Changing a nanobody against a muconolactone isomerase domain protein

The target was a muconolactone isomerase domain-containing protein from Actinomycetota.

Target sequence: MLFFVRFDVTQPATVPNADLVETWKREAEAAIGAIEAGAVKHLWKVAGQRVVLAVVDLPTPEDLDRALGGLPIIREMGSGVRTEAVPIYEYTTFAEDLMGGVHGP

Starting nanobody, numbered sequentially along the chain: QVQLVESGGGLAKPGGSLRLSCVATGTLINSYSLGWYRQAPGKDRELVAEIVGGFLKKYADSVKGRFTISRDDAKNAVYLQMSDLKSEDTAVYYCNIRRIELTSRKLERLGYWGQGTRVTVSS

Predicted complex (target, then binder):
């Protein structure tokens, strides 16, 4: 099951910039490891913003919550991270369903 | 020095069970992806099971429903519970841990292997 995920990072007023950077280094190590293991299909840093975009492949929505809860940046700076996630699927599957006349939206 | 020590291999009959253990020293496994691989004579080493991100378990199609990977962080150990063993499961089984490390100048891929434990399944 694919999810599109957006992470917005806000540095909390109580967190020094050096601590944010160290946490984000650990986050990057975990994220690149997840790419190489095939759980993260795409990962992008938005230029000029503290925003990361991902496409992740996980079996269930609860697996997504478990994965997010295990991320270094969430564990260490959760109050400074806003996460949005939506389930997605292949557009060609949607297009094929339209030919069958069975797809609602 | 990081070391991985496998144990629990041996001889089993078809339909039997074995439990492989891998204990790590010199590092904590909690920041690593954990895996079991196997190599049969004359064949390439293949992935059997892995834990990604501490929770996501993945299995080779040939072992799904028969093998279970698990971890115990308190014991710094990785396990492979093997059930319903078949002759095609005969191989040397290797423990592996790996992670990404960011250095000041480059991304490094860290990985460590055990020496292996032999599993033989025969009647």
């Amino acid at each position: 099951m694919l999810f599109f995920v957006r992470f917005d990072v806000t540095q909390p007023a109580t967190v020094p910039n050096a601590d944010l950077v160290e946490t984000w280094k650990r986050e990057a190590e975990a994220a690149i490891g997840a790419i190489e293991a095939g759980a993260v299909k795409h990962l992008w840093k938005v230029a000029g913003q503290r925003v990361v975009l991902a496409v992740v492949d996980l079996p269930t929505p609860e697996d997504l919550d478990r994965a997010l809860g295990g991320l270094p940046i969430i564990r260490e700076m959760g109050s400074g991270v806003r996460t949005e996630a939506v389930p997605i699927y292949e557009y060609t599957t949607f297009a094929e369903d339209l030919m069958g006349g069975v797809h609602g939206p | 020095q990081v070391q991985l020590v496998e144990s629990g291999g041996g001889l089993a009959k078809p339909g039997g069970s074995l439990r492989l253990s891998c204990v790590a020293t010199g590092t904590l496994i909690n920041s690593y992806s954990l895996g079991w691989y196997r190599q049969a004579p004359g064949k390439d080493r293949e992935l059997v099971a892995e834990i990604v991100g501490g929770f996501l378990k993945k299995y080779a199609d040939s072992v799904k429903g028969r093998f279970t990977i698990s971890r115990d962080d308190a014991k710094n150990a990785v396990y492979l519970q093997m059930s319903d063993l078949k002759s095609e499961d005969t191989a040397v089984y290797y423990c592996n841990i790996r992670r990404i490390e960011l250095t000041s100048r480059k991304l490094e891929r860290l990985g460590y292997w055990g020496q292996g434990t032999r599993v033989t399944v025969s009647s």

All structures and outcomes here were computed rather than measured, with each effect taken from the score of a predicted interface.

The first candidate made two changes in the nanobody's CDR1 loop, L28->I and S33->N, and was favored by the calculation. Position 28 had no lasting contact with the target before or after. N33, however, formed a hydrogen bond that serine had lacked, to the backbone of target G33. Asparagine's longer reach may have helped, although neither change was tested alone. Both were carried forward in the incumbent, the best design so far.

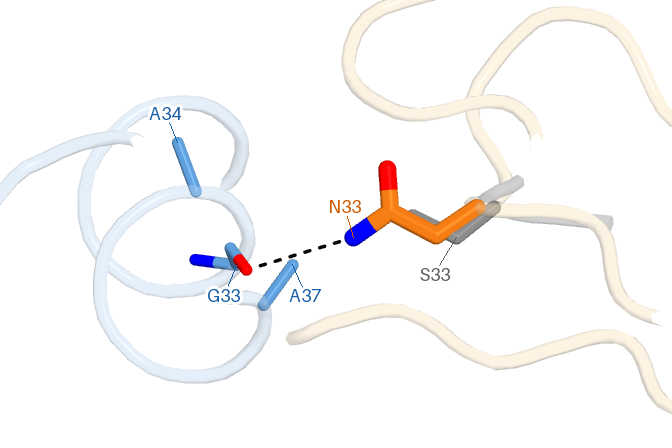
S33->N beside target G33, A34 and A37, with the old side chain gray, the new one orange and target residues blue. Each close-up shows one of several predicted models, with close polar atoms joined by dashes; a bond that most other predictions lack is treated as absent in the text.

E101->H, in CDR3, was predicted to strengthen binding. The glutamate had only grazed target E29, whereas histidine hydrogen-bonded to it. Replacing a negative charge beside another negative charge with a hydrogen bond donor probably explained the gain, and H101 joined the incumbent.

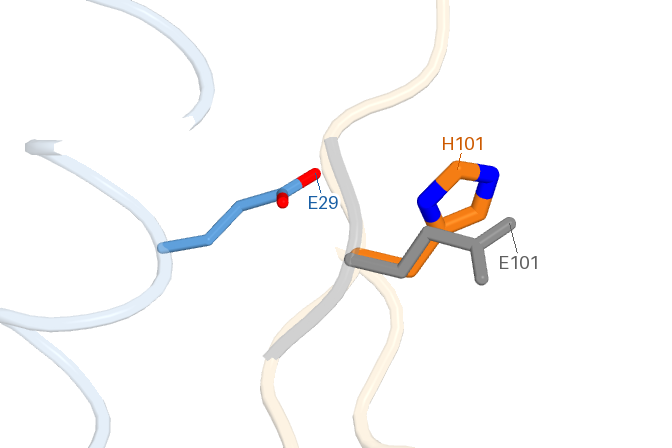
E101->H next to target E29.

With F55->I in CDR2 and I100->V in CDR3, the modelled interface deteriorated. The phenylalanine had rested against target D63, R66 and A67, and isoleucine kept only R66 and A67. Valine met the same target residues as I100, E29 and I32. Either smaller side chain could have loosened the fit, and neither was kept.

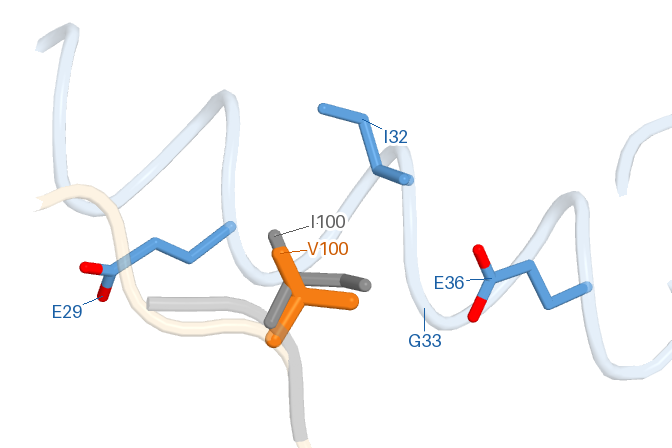
I100->V with target E29, I32, G33 and E36.

The next candidate combined E50->W and K58->Q in CDR2 with R99->H in CDR3, and was strongly disfavored by the calculation. In the incumbent, E50 brushed target A37, K58 hydrogen-bonded to that residue's backbone, and R99 formed a salt bridge with target E29. The candidate could not be placed reliably on the target, so crowding by tryptophan and loss of the salt bridge remained only possible causes.

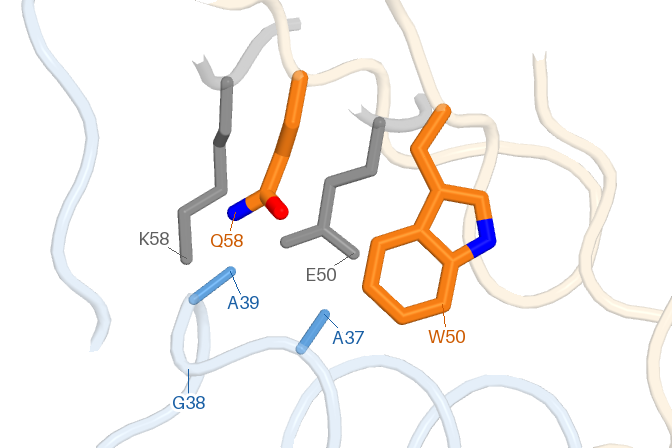
K58->Q and E50->W near target A37, G38 and A39.

R98->Y and I100->A, both in CDR3, were together predicted to diminish binding greatly. R98 had made no consistent contact, while I100 had lain against target E29 and I32. No dependable binding mode emerged. Alanine would offer much less packing surface, but an effect of tyrosine on the loop could not be excluded.

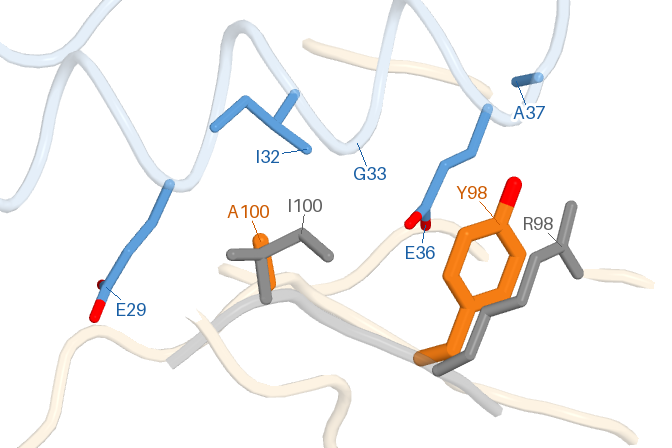
I100->A and R98->Y alongside target E29, I32, G33, E36 and A37.

Pairing L56->V in CDR2 with R99->I in CDR3 gave a candidate inferior by the score. Leucine had nestled against target L58 and P59, but the shorter valine scarcely reached L58. The uncharged I99 gave up the salt bridge to target E29. The nanobody also shifted, and its L102 lost contact with target K25, so the cost may have been spread over both loops.

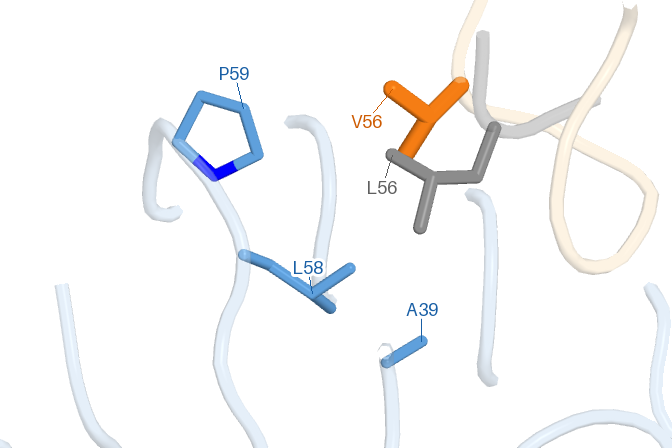
L56->V beside target A39, L58 and P59.

Next came L56->I in CDR2 with I100->L and R109->K in CDR3, and predicted binding weakened sharply. The incumbent's L56 had touched target L58 and P59, its I100 target E29 and I32, and its R109 target E36. Although each change preserved hydrophobicity or charge, the complex became uncertain. This suggested that side chain shape mattered at one or more of these positions.

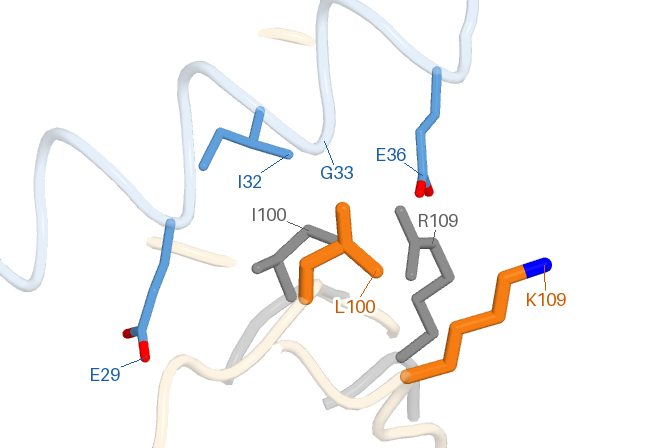
I100->L and R109->K with target E29, I32, G33 and E36.

R109->G, tried alone, was far inferior to the incumbent by the score. Arginine had both lain along target E36 and formed a salt bridge with it, and without it the nanobody had no convincing placement. Glycine removed the charge and the packing surface while adding flexibility to CDR3, any of which might have contributed.

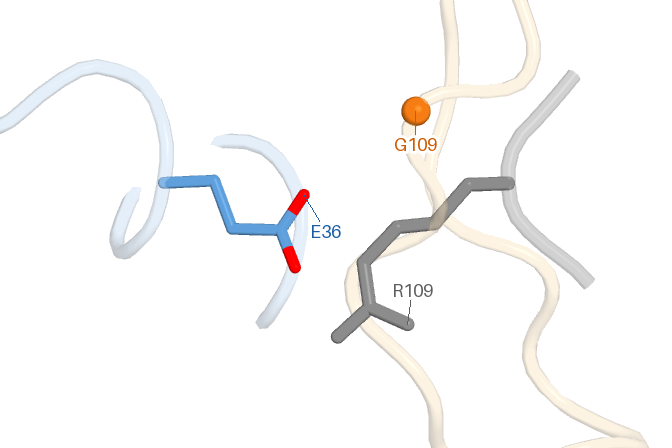
R109->G near target E36, with the candidate laid onto the earlier design's pose.

On its own, I100->V was disfavored by the calculation. Valine still sat against target E29 and I32, so the contact partners did not explain the difference. Being one carbon smaller, it may have filled the space less snugly in this design.

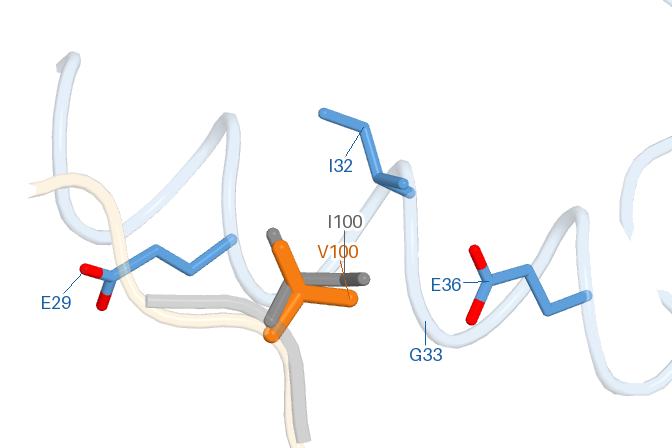
I100->V facing target E29, I32, G33 and E36.

At the same position, I100->M was predicted to weaken binding severely. Isoleucine's packing against target E29 and I32 gave way to an unreliable model of the complex. Methionine is also hydrophobic, but longer and unbranched, which hinted that this spot on the target helix suited a compact side chain branched near the backbone. The incumbent kept I100.

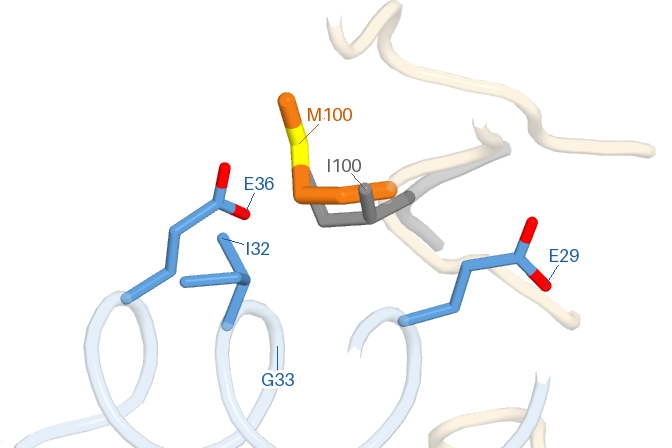
I100->M among target E29, I32, G33 and E36.

Another candidate carried F55->Y and K58->H in CDR2 plus L102->I and R109->S in CDR3, and the modelled interface deteriorated badly. All four original residues had engaged the target, including L102, which leaned on target K25 and E29 and hydrogen-bonded to E29 through its backbone. No trustworthy new contacts could be read. Losing the arginine at target E36 was a plausible cause, given the glycine result, but the other changes could have added to it.

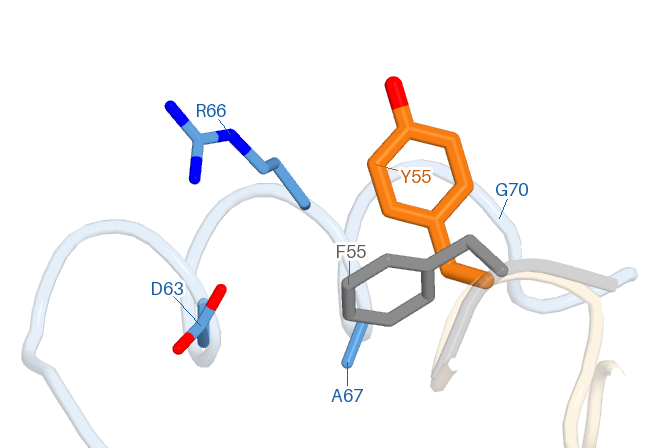
F55->Y near target D63, R66, A67 and G70.

S31->D in CDR1, together with L56->I and K58->Y in CDR2, was predicted to boost binding. Position 31 made no stable contact in either form. I56 kept target P59 and traded target L58 for D63, R66 and A67 on a helix. Where K58 had hydrogen-bonded to the backbone of target A37, Y58 bonded to that of target D57 and rested on target A39 and P59. Tyrosine seemed suited here, offering a ring for small nonpolar residues and a hydroxyl for exposed backbone. Meanwhile, the nanobody's F55 left target A67 for G70. All three changes entered the incumbent.

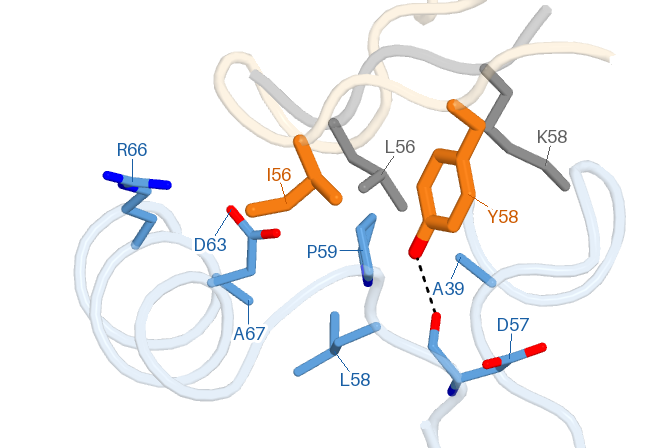
L56->I and K58->Y with target A39, D57, L58, P59, D63, R66 and A67.

Against this new incumbent, the calculation heavily disfavored F55->Y in CDR2 combined with L102->A in CDR3. F55 had touched target G70, and L102 target K25 and E29. The candidate's position on the target was too uncertain to show whether the added hydroxyl or the shortened side chain did more harm.

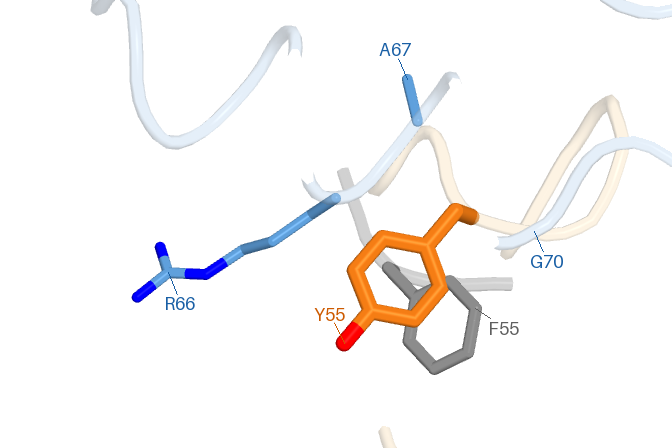
F55->Y beside target R66, A67 and G70.

A candidate with F55->I in CDR2 and I100->V, K106->T and L107->I in CDR3 was superior by the score, and became the incumbent. Position 55 moved from target G70 to R66, and V100 retained target E29 and I32. Position 106 had no regular partner either way, while I107 only skimmed target I32, against which leucine had packed. These contacts did not readily explain the gain. F55->I and I100->V had been disfavored together earlier, so either the altered surroundings suited them or the other two changes outweighed their cost.

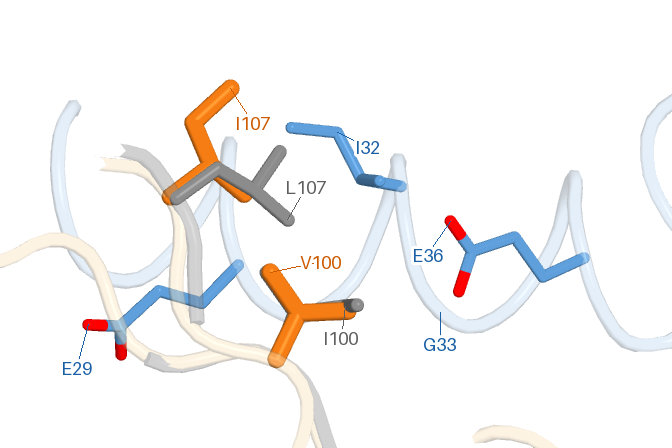
I100->V and L107->I near target E29, I32, G33 and E36.

V100->P was predicted to diminish binding drastically. Valine had fitted against target E29 and I32, whereas the proline candidate found no credible binding mode. Proline restricts the backbone and lacks an amide hydrogen, so it may have distorted the stretch of CDR3 facing E29.

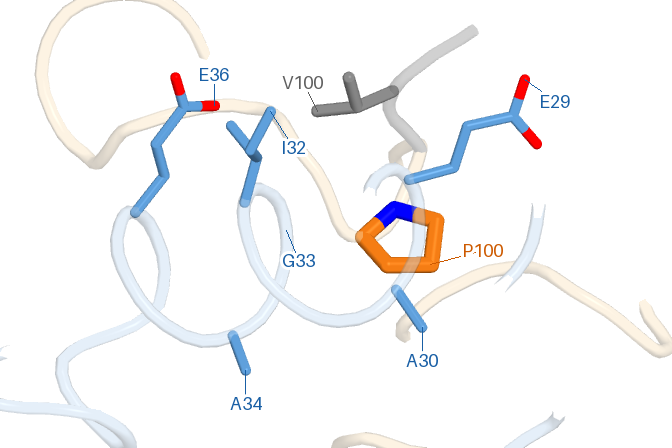
V100->P laid onto the earlier design's pose, with target E29, A30, I32, G33, A34 and E36.

I55->F, I56->L and Y58->K restored the starting CDR2, and the modelled interface deteriorated greatly. F55 touched target A67 as well as R66, but L56 withdrew from target D63, R66 and A67 to sit on L58 and P59. K58 returned to the backbone of target A37, giving up tyrosine's hydrogen bond to target D57 and its packing on A39 and P59. This supported the three newer residues as a group, and they stayed.

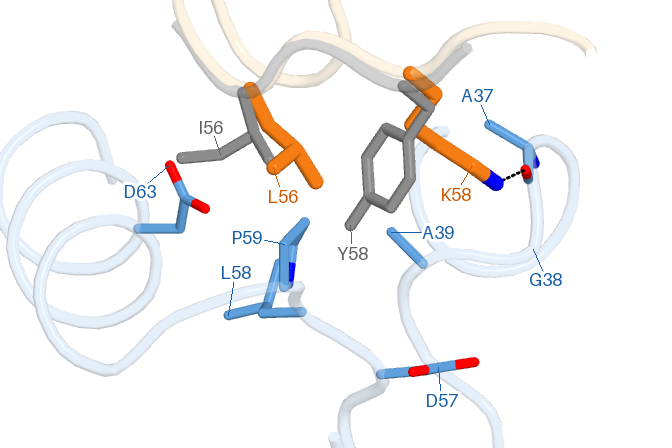
I56->L and Y58->K with target A37, A39, D57, L58, P59 and D63.

The best design overall carried L28->I, S31->D, S33->N, F55->I, L56->I, K58->Y, I100->V, E101->H, K106->T and L107->I. It was far superior to the start by the score, and its interface was predicted with confidence.

Final sequence: QVQLVESGGGLAKPGGSLRLSCVATGTIINDYNLGWYRQAPGKDRELVAEIVGGIIKYYADSVKGRFTISRDDAKNAVYLQMSDLKSEDTAVYYCNIRRVHLTSRTIERLGYWGQGTRVTVSS

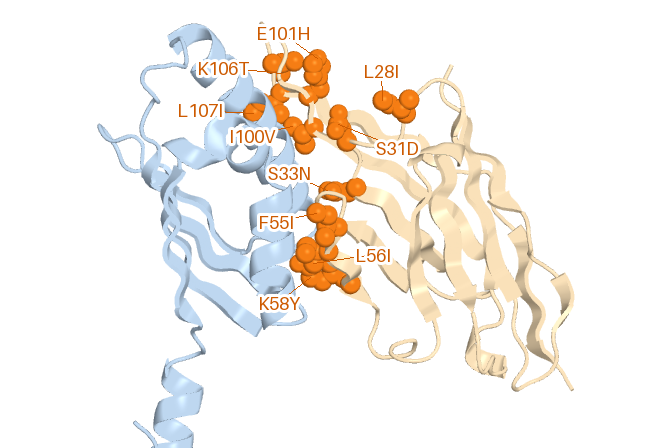
The whole final complex, with the target pale blue, the nanobody pale orange and side chains that differ from the start as orange spheres.

Taken together, the predictions favored a binder that met the target's helical glutamates with positive charges and hydrogen bond donors: R99 and H101 for target E29, and R109 for target E36. Hydrophobic packing accompanied them, from L102 and from isoleucine or valine at binder position 100, while the binder's N33 and V52 met the small target residues G33, A34 and A37. In CDR2, the predictions preferred I55, I56 and Y58 as a set, placing branched aliphatic side chains by target D63 to A67 and a hydrogen-bonding aromatic by target A39, D57 and P59. They argued against glutamate at binder position 101, methionine or proline at 100, and giving up the arginine at 109.